Q: The target is a TIGR02301 family protein, with this sequence: MRYPFLMAGLLLIAAPAQAADDHTRSTYVTIVLQAFAAKVQCPNTDVAYQDLVQRAQQMQLPDGTTEQVRKAIAWMHTGGKMGEKQADDVMAEVAVATQMTDLDQRRLGMSNWCEKQKTSLAGLIRSKGG

The binder is a nanobody, starting from: QVQLVESGGGLVQAGGSLRLSCAASGFVVKYFNVGWYRQAPGKQRELVAAIAPGGDTKYGDSVKGRFTISRGNAKNTVYLQMNSLSVEDTAVYYCARLLLSIDDLSPGDDLHYWGQGTQVTVSS

Where does it sit?

A: On a mostly helical surface spanning target Trp75 to Arg106. Numbering is sequential along each chain, not by an antibody scheme. All structures and binding outcomes here are computational predictions, not measurements.

Q: Each step changes binder residues in the template, the best design so far. What does p.Phe32Asp do?

A: Phe32, in CDR1, rests against target Met76, Ala95, Thr98 and Gln99. The change is predicted to diminish binding. No reliable pose emerges, probably because a small, charged side chain suits this largely nonpolar patch poorly.

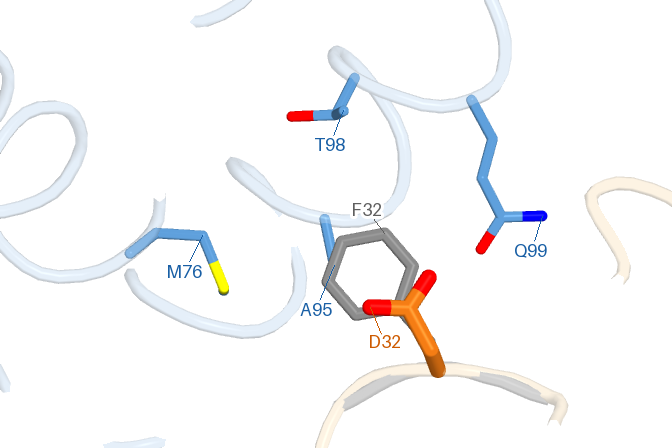
Binder p.Phe32Asp overlaid on the template pose by target Met76 and Ala95, with the old side chain gray, the new orange and target residues blue. Here and below, any dashes link polar atoms that lie close in one sampled model; the discussion ignores those that don't recur across predictions.

Q: And p.Phe27His/p.Asn33Thr/p.Arg97Tyr/p.Tyr113Gln?

A: In CDR1, Phe27 grazes target Met76 and Asn33 target Gln99. In CDR3, Arg97 salt-bridges target Asp102, while Tyr113 hydrogen-bonds to it and touches target Arg106. The modelled interaction gets weaker. Placement becomes uncertain, perhaps because Asp102 loses both partners.

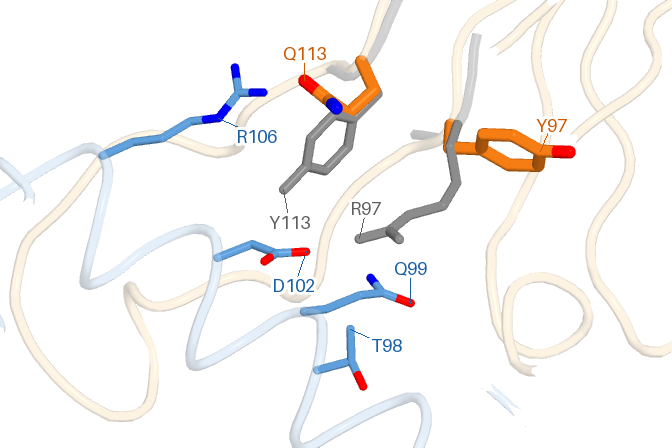
Binder p.Arg97Tyr/p.Tyr113Gln overlaid on the template pose by target Asp102 and Arg106.

Q: What about p.Val28Pro/p.Pro107Ser?

A: Val28, in CDR1, lies against target Trp75 and Met76; Pro107, in CDR3, has no steady contact. The pair is predicted to be tolerated, without gain, so the template stays. Pro28 keeps valine's contacts, plausibly because it is also compact and nonpolar. Binder Tyr31 and Leu100 reach target Ala92 and Leu103, respectively.

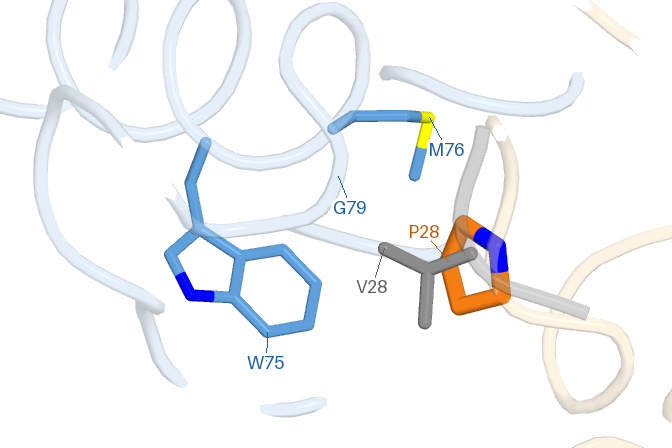
Binder p.Val28Pro beside target Trp75, Met76 and Gly79.

Q: How does p.Tyr31Ile/p.His112Arg fare?

A: Tyr31, in CDR1, touches target Met76 and Met91 and hydrogen-bonds to Asp88. His112, in CDR3, has a backbone hydrogen bond with target Arg106. This step is predicted to destabilize the complex. The pose is unresolved; losing tyrosine's ring and hydroxyl may contribute.

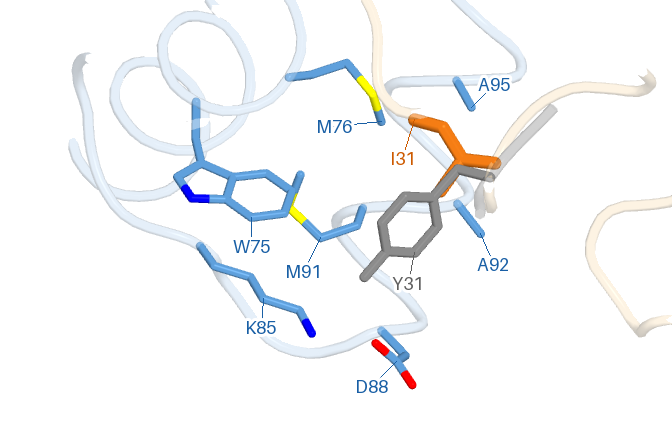
Binder p.Tyr31Ile overlaid on the template pose by target Met76, Asp88 and Met91.

Q: And p.Pro107Ser/p.Leu111Asp?

A: Pro107 has no lasting contact, while Leu111, in CDR3, makes a backbone hydrogen bond with target Arg106. The pair is predicted to boost binding and enters the template. Asp111 lies against Arg106 and forms a salt bridge, the likely benefit, since Ser107 still lacks a partner. Binder Phe32 loses contact with target Gln99.

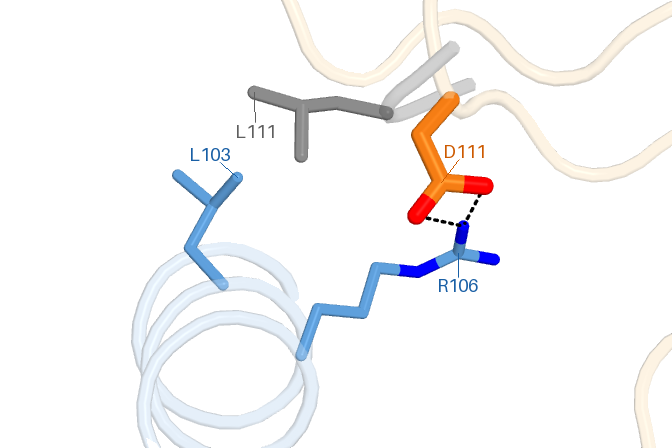
Binder p.Leu111Asp beside target Leu103 and Arg106.

Q: What comes of p.Val28Ser/p.Tyr31Phe/p.Leu99Val/p.Tyr113Arg?

A: Val28 and Tyr31 cover the patch around target Met76, and CDR3's Leu99 touches target Leu103 and Arg106. Tyr31 and Tyr113 hydrogen-bond to target Asp88 and Asp102, respectively. The variant is predicted to bind far more weakly. It has no dependable pose, possibly from shedding both nonpolar surface and hydrogen bonds.

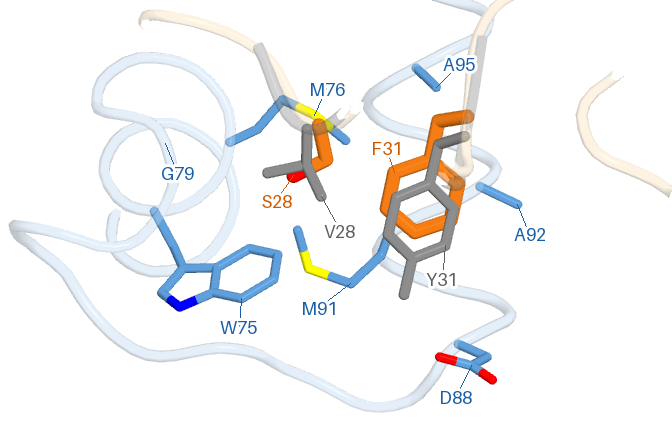
Binder p.Val28Ser/p.Tyr31Phe overlaid on the template pose by target Trp75, Met76 and Asp88.

Q: And p.Arg97Glu/p.Asp111Ser?

A: Arg97 salt-bridges target Asp102 and hydrogen-bonds to Gln99; Asp111 pairs with target Arg106. The modelled interaction gets much weaker. New contacts are uncertain, but both charge pairs are removed, and glutamate would probably repel Asp102.

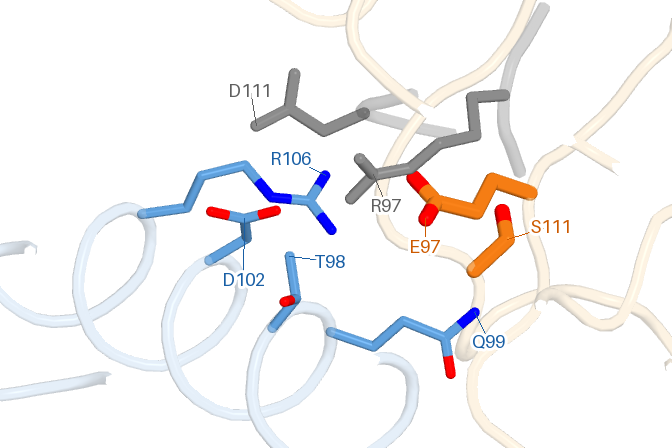
Binder p.Arg97Glu/p.Asp111Ser beside target Gln99, Asp102 and Arg106.

Q: What does p.Leu98His do?

A: Leu98, in CDR3, shares a backbone hydrogen bond with target Gln99. Histidine is predicted to be very damaging in this template. No clear pose results, and a backbone contact does not explain why.

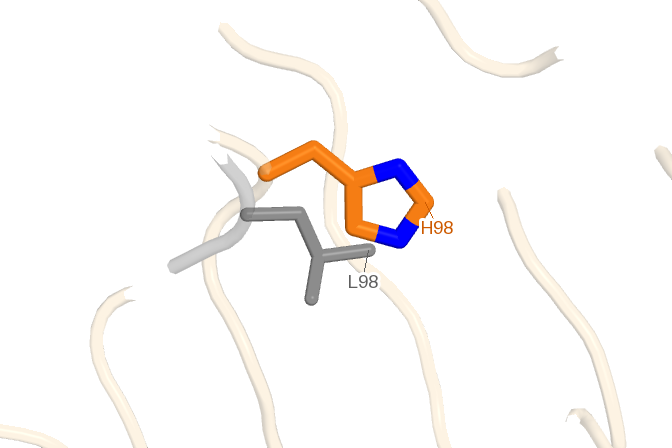
Binder p.Leu98His, with no target residue near enough to draw.

Q: And p.Lys30Arg/p.Leu98His/p.Leu100Gly/p.Tyr113Phe?

A: Lys30, in CDR1, salt-bridges target Asp88 but sits near the like-charged target Lys85. Leu98 bonds to target Gln99, which Leu100 brushes, and Tyr113 hydrogen-bonds to target Asp102. The combination is predicted to stabilize the complex, and all four carry forward.

Arg30 has no steady contact, His98 keeps the backbone bond, Gly100 still brushes Gln99, and Phe113 rests on Asp102 without hydrogen bonding. Binder Tyr31, Phe32 and Asp110 gain contacts with target Trp75, Gln99 and Arg106, respectively. Perhaps glycine lets the loop accommodate histidine, but no single change can be credited.

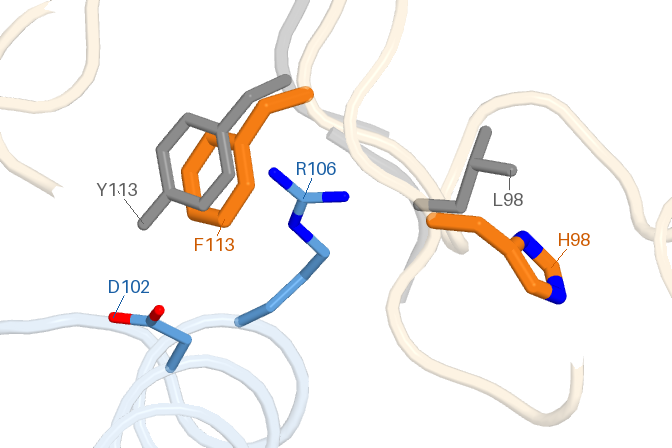
Binder p.Leu98His/p.Tyr113Phe with target Asp102 and Arg106.

Q: How about p.Val28Asn/p.His112Asp?

A: Val28 nestles against target Trp75, Met76 and Gly79, and His112 has its backbone bond with target Arg106. The pair is predicted to diminish binding sharply. Placement is unreliable; polar asparagine may suit valine's hydrophobic niche badly.

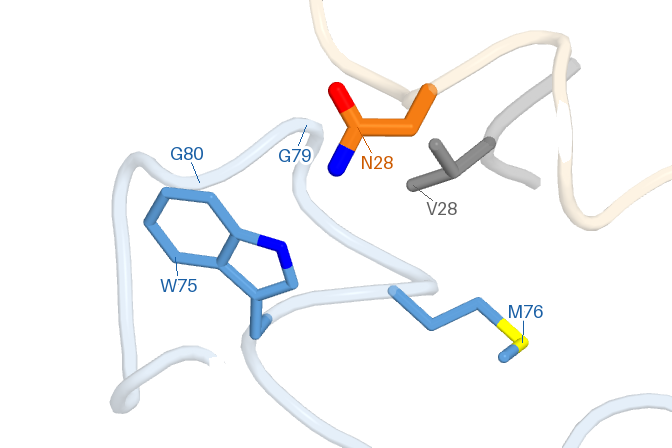
Binder p.Val28Asn beside target Trp75, Met76 and Gly79.

Q: And p.Arg97Tyr alone?

A: Arg97 engages target Gln99 and Asp102. Tyrosine is predicted to destabilize the complex greatly. No convincing pose remains, presumably because a neutral ring cannot replace the salt bridge.

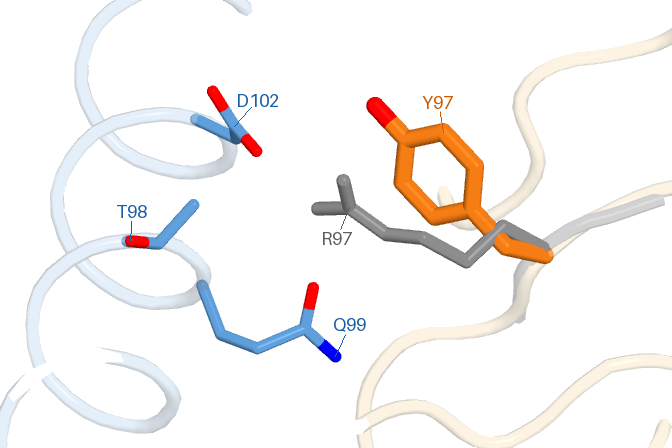
Binder p.Arg97Tyr overlaid on the template pose by target Gln99 and Asp102.

Q: What about p.Val28Leu/p.Phe32Gln?

A: Both residues touch target Met76, with Val28 also against target Trp75 and Gly79, and Phe32 against target Ala95, Thr98 and Gln99. The modelled interaction gets far weaker. The pose is uncertain; leucine may crowd its niche, or glutamine may poorly replace the aromatic ring.

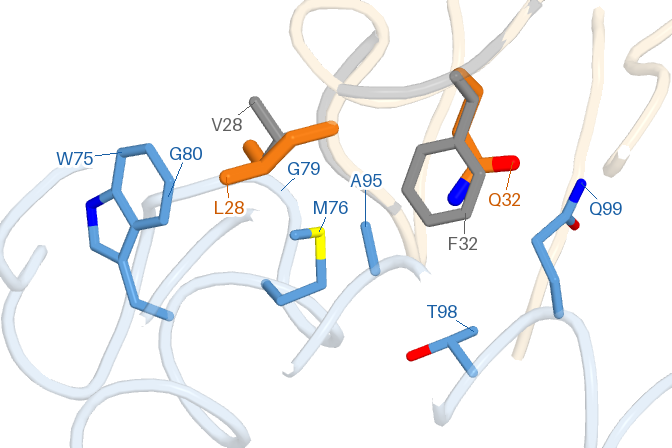
Binder p.Val28Leu/p.Phe32Gln overlaid on the template pose by target Trp75, Met76 and Ala95.

Q: And p.Val28Ile/p.Asp104Gly/p.His112Asn/p.Phe113Tyr?

A: Val28 occupies its niche by target Trp75, and CDR3's Asp104 has no steady partner. His112 bonds to target Arg106, and Phe113 leans on target Asp102. This variant is predicted to bind much more weakly. Ile28 keeps valine's contacts, but Asn112 and Tyr113 only skim the target. That loosening may outweigh new contacts from binder Leu99 to target Asp102 and binder Asp111 to target Arg106.

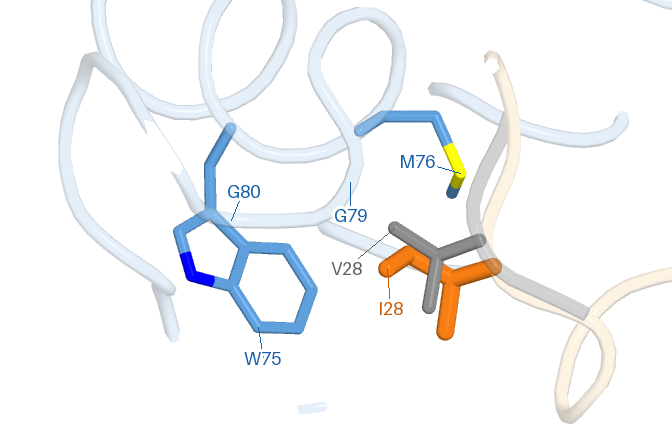
Binder p.Val28Ile beside target Trp75, Met76 and Gly79.

Q: What does p.Arg97Gln do?

A: Arg97 holds target Gln99 by a hydrogen bond and Asp102 by a salt bridge. The change is predicted to be severely damaging. With no settled pose, the inference is that a shorter, neutral hydrogen-bond donor is insufficient.

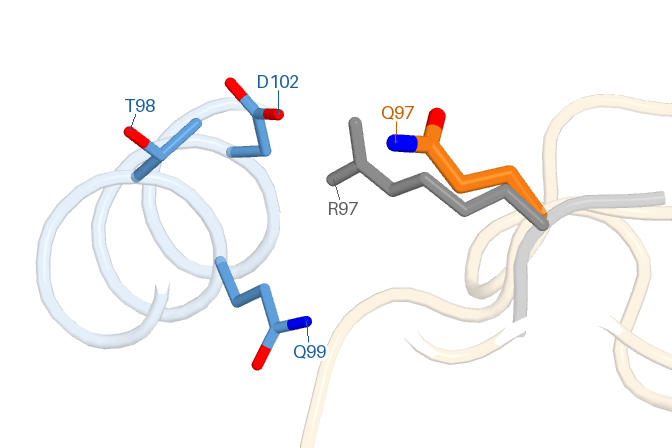
Binder p.Arg97Gln beside target Thr98, Gln99 and Asp102.

Q: And p.Tyr31Arg/p.Phe113Asp?

A: Tyr31 contacts target Trp75, Met76, Met91 and Asp88; Phe113 meets target Asp102. Together the changes are predicted to diminish binding greatly. New contacts cannot be trusted, but charge in a hydrophobic patch and an acid beside another acid are plausible costs.

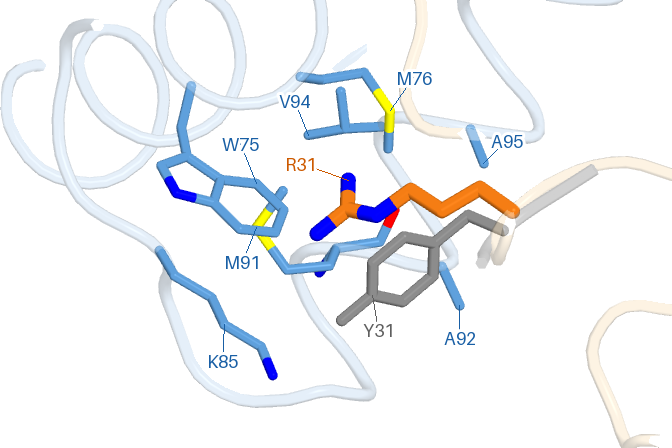
Binder p.Tyr31Arg overlaid on the template pose by target Trp75, Met76 and Met91.

Q: How about p.Pro53Arg?

A: Pro53, in CDR2, makes no consistent target contact. Arginine is predicted to boost binding greatly and joins the template. It hydrogen-bonds to the backbone of target Ala92, probably thanks to its long reach. Binder Gly100 gains a backbone bond with target Gln99, and binder Ile102 settles onto target Ala95 and Val96, though binder Phe32 leaves Gln99.

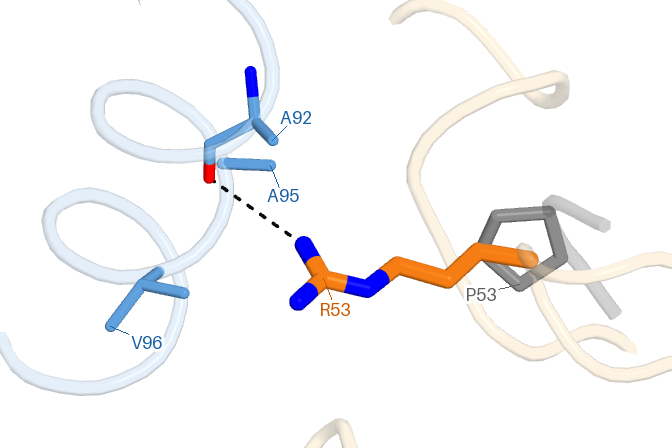
Binder p.Pro53Arg beside target Ala92, Ala95 and Val96.

Q: And p.Arg30Lys/p.Arg53Ile/p.Asp111Leu/p.Phe113Tyr?

A: In this template Arg30 salt-bridges target Asp88, Arg53 bonds to target Ala92, Asp111 just grazes target Arg106, and Phe113 touches target Asp102. The step is predicted to destabilize the complex severely. No firm pose emerges. Since the other three changes restore starting residues, isoleucine's inability to make the Arg53 bond is a reasonable but unproven suspect.

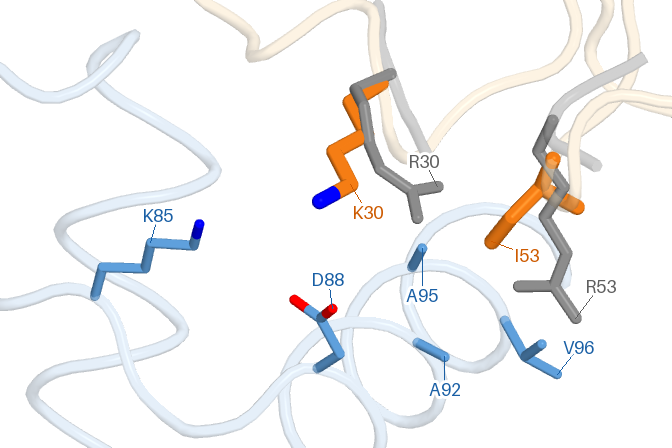
Binder p.Arg30Lys/p.Arg53Ile beside target Lys85, Asp88 and Ala92.

Q: What about p.Ile102Leu?

A: Binder Ile102, in CDR3, lies across target Ala95, Val96 and Gln99. The modelled interaction is essentially unchanged, and the template keeps isoleucine. Leucine makes the same contacts, suggesting either hydrophobic shape fits.

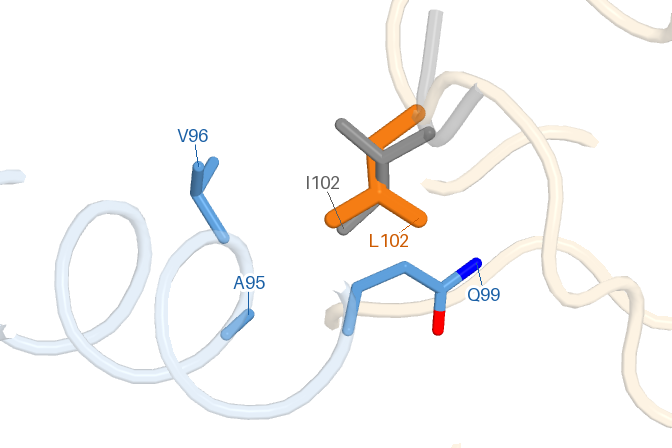
Binder p.Ile102Leu beside target Ala95, Val96 and Gln99.

Q: Which design is best overall?

A: The one carrying p.Lys30Arg/p.Pro53Arg/p.Leu98His/p.Leu100Gly/p.Pro107Ser/p.Leu111Asp/p.Tyr113Phe, which is predicted to bind far more tightly than the start: QVQLVESGGGLVQAGGSLRLSCAASGFVVRYFNVGWYRQAPGKQRELVAAIARGGDTKYGDSVKGRFTISRGNAKNTVYLQMNSLSVEDTAVYYCARHLGSIDDLSSGDDDHFWGQGTQVTVSS

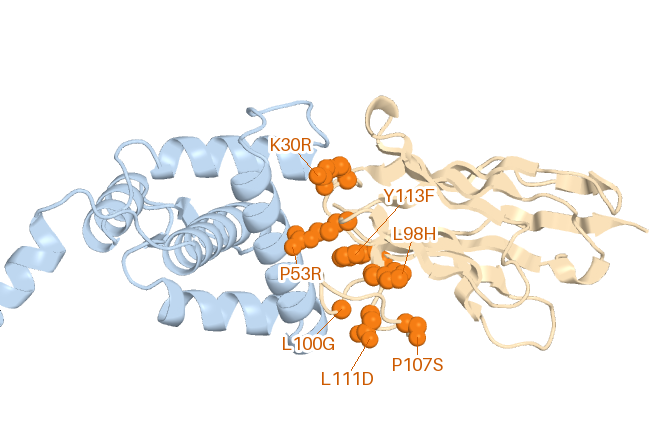
The whole final complex, target pale blue and binder pale orange, with side chains that differ from the start as orange spheres.

Q: What does this target want from a binder?

A: The predictions favor nonpolar CDR1 cover for target Trp75, Met76, Met91 and Ala95: compact valine or proline at binder position 28, and aromatic rings at 31 and 32. Binder Tyr31 and Arg30 also engage target Asp88.

They favor arginine at binder position 97, for target Asp102 and Gln99, and at 53, for the backbone of target Ala92. In CDR3, hydrophobic Leu99, Phe113 and isoleucine or leucine at 102 lie along the target helix, while positions 98, 100 and 112 supply backbone hydrogen bonds.

They disfavor replacing binder Arg97 or putting an acid at 32. Polar residues at 28 and replacements of Tyr31 or His112 also look risky, though they appear only alongside other changes. Histidine at 98 is disfavored alone and acceptable with its accompanying changes.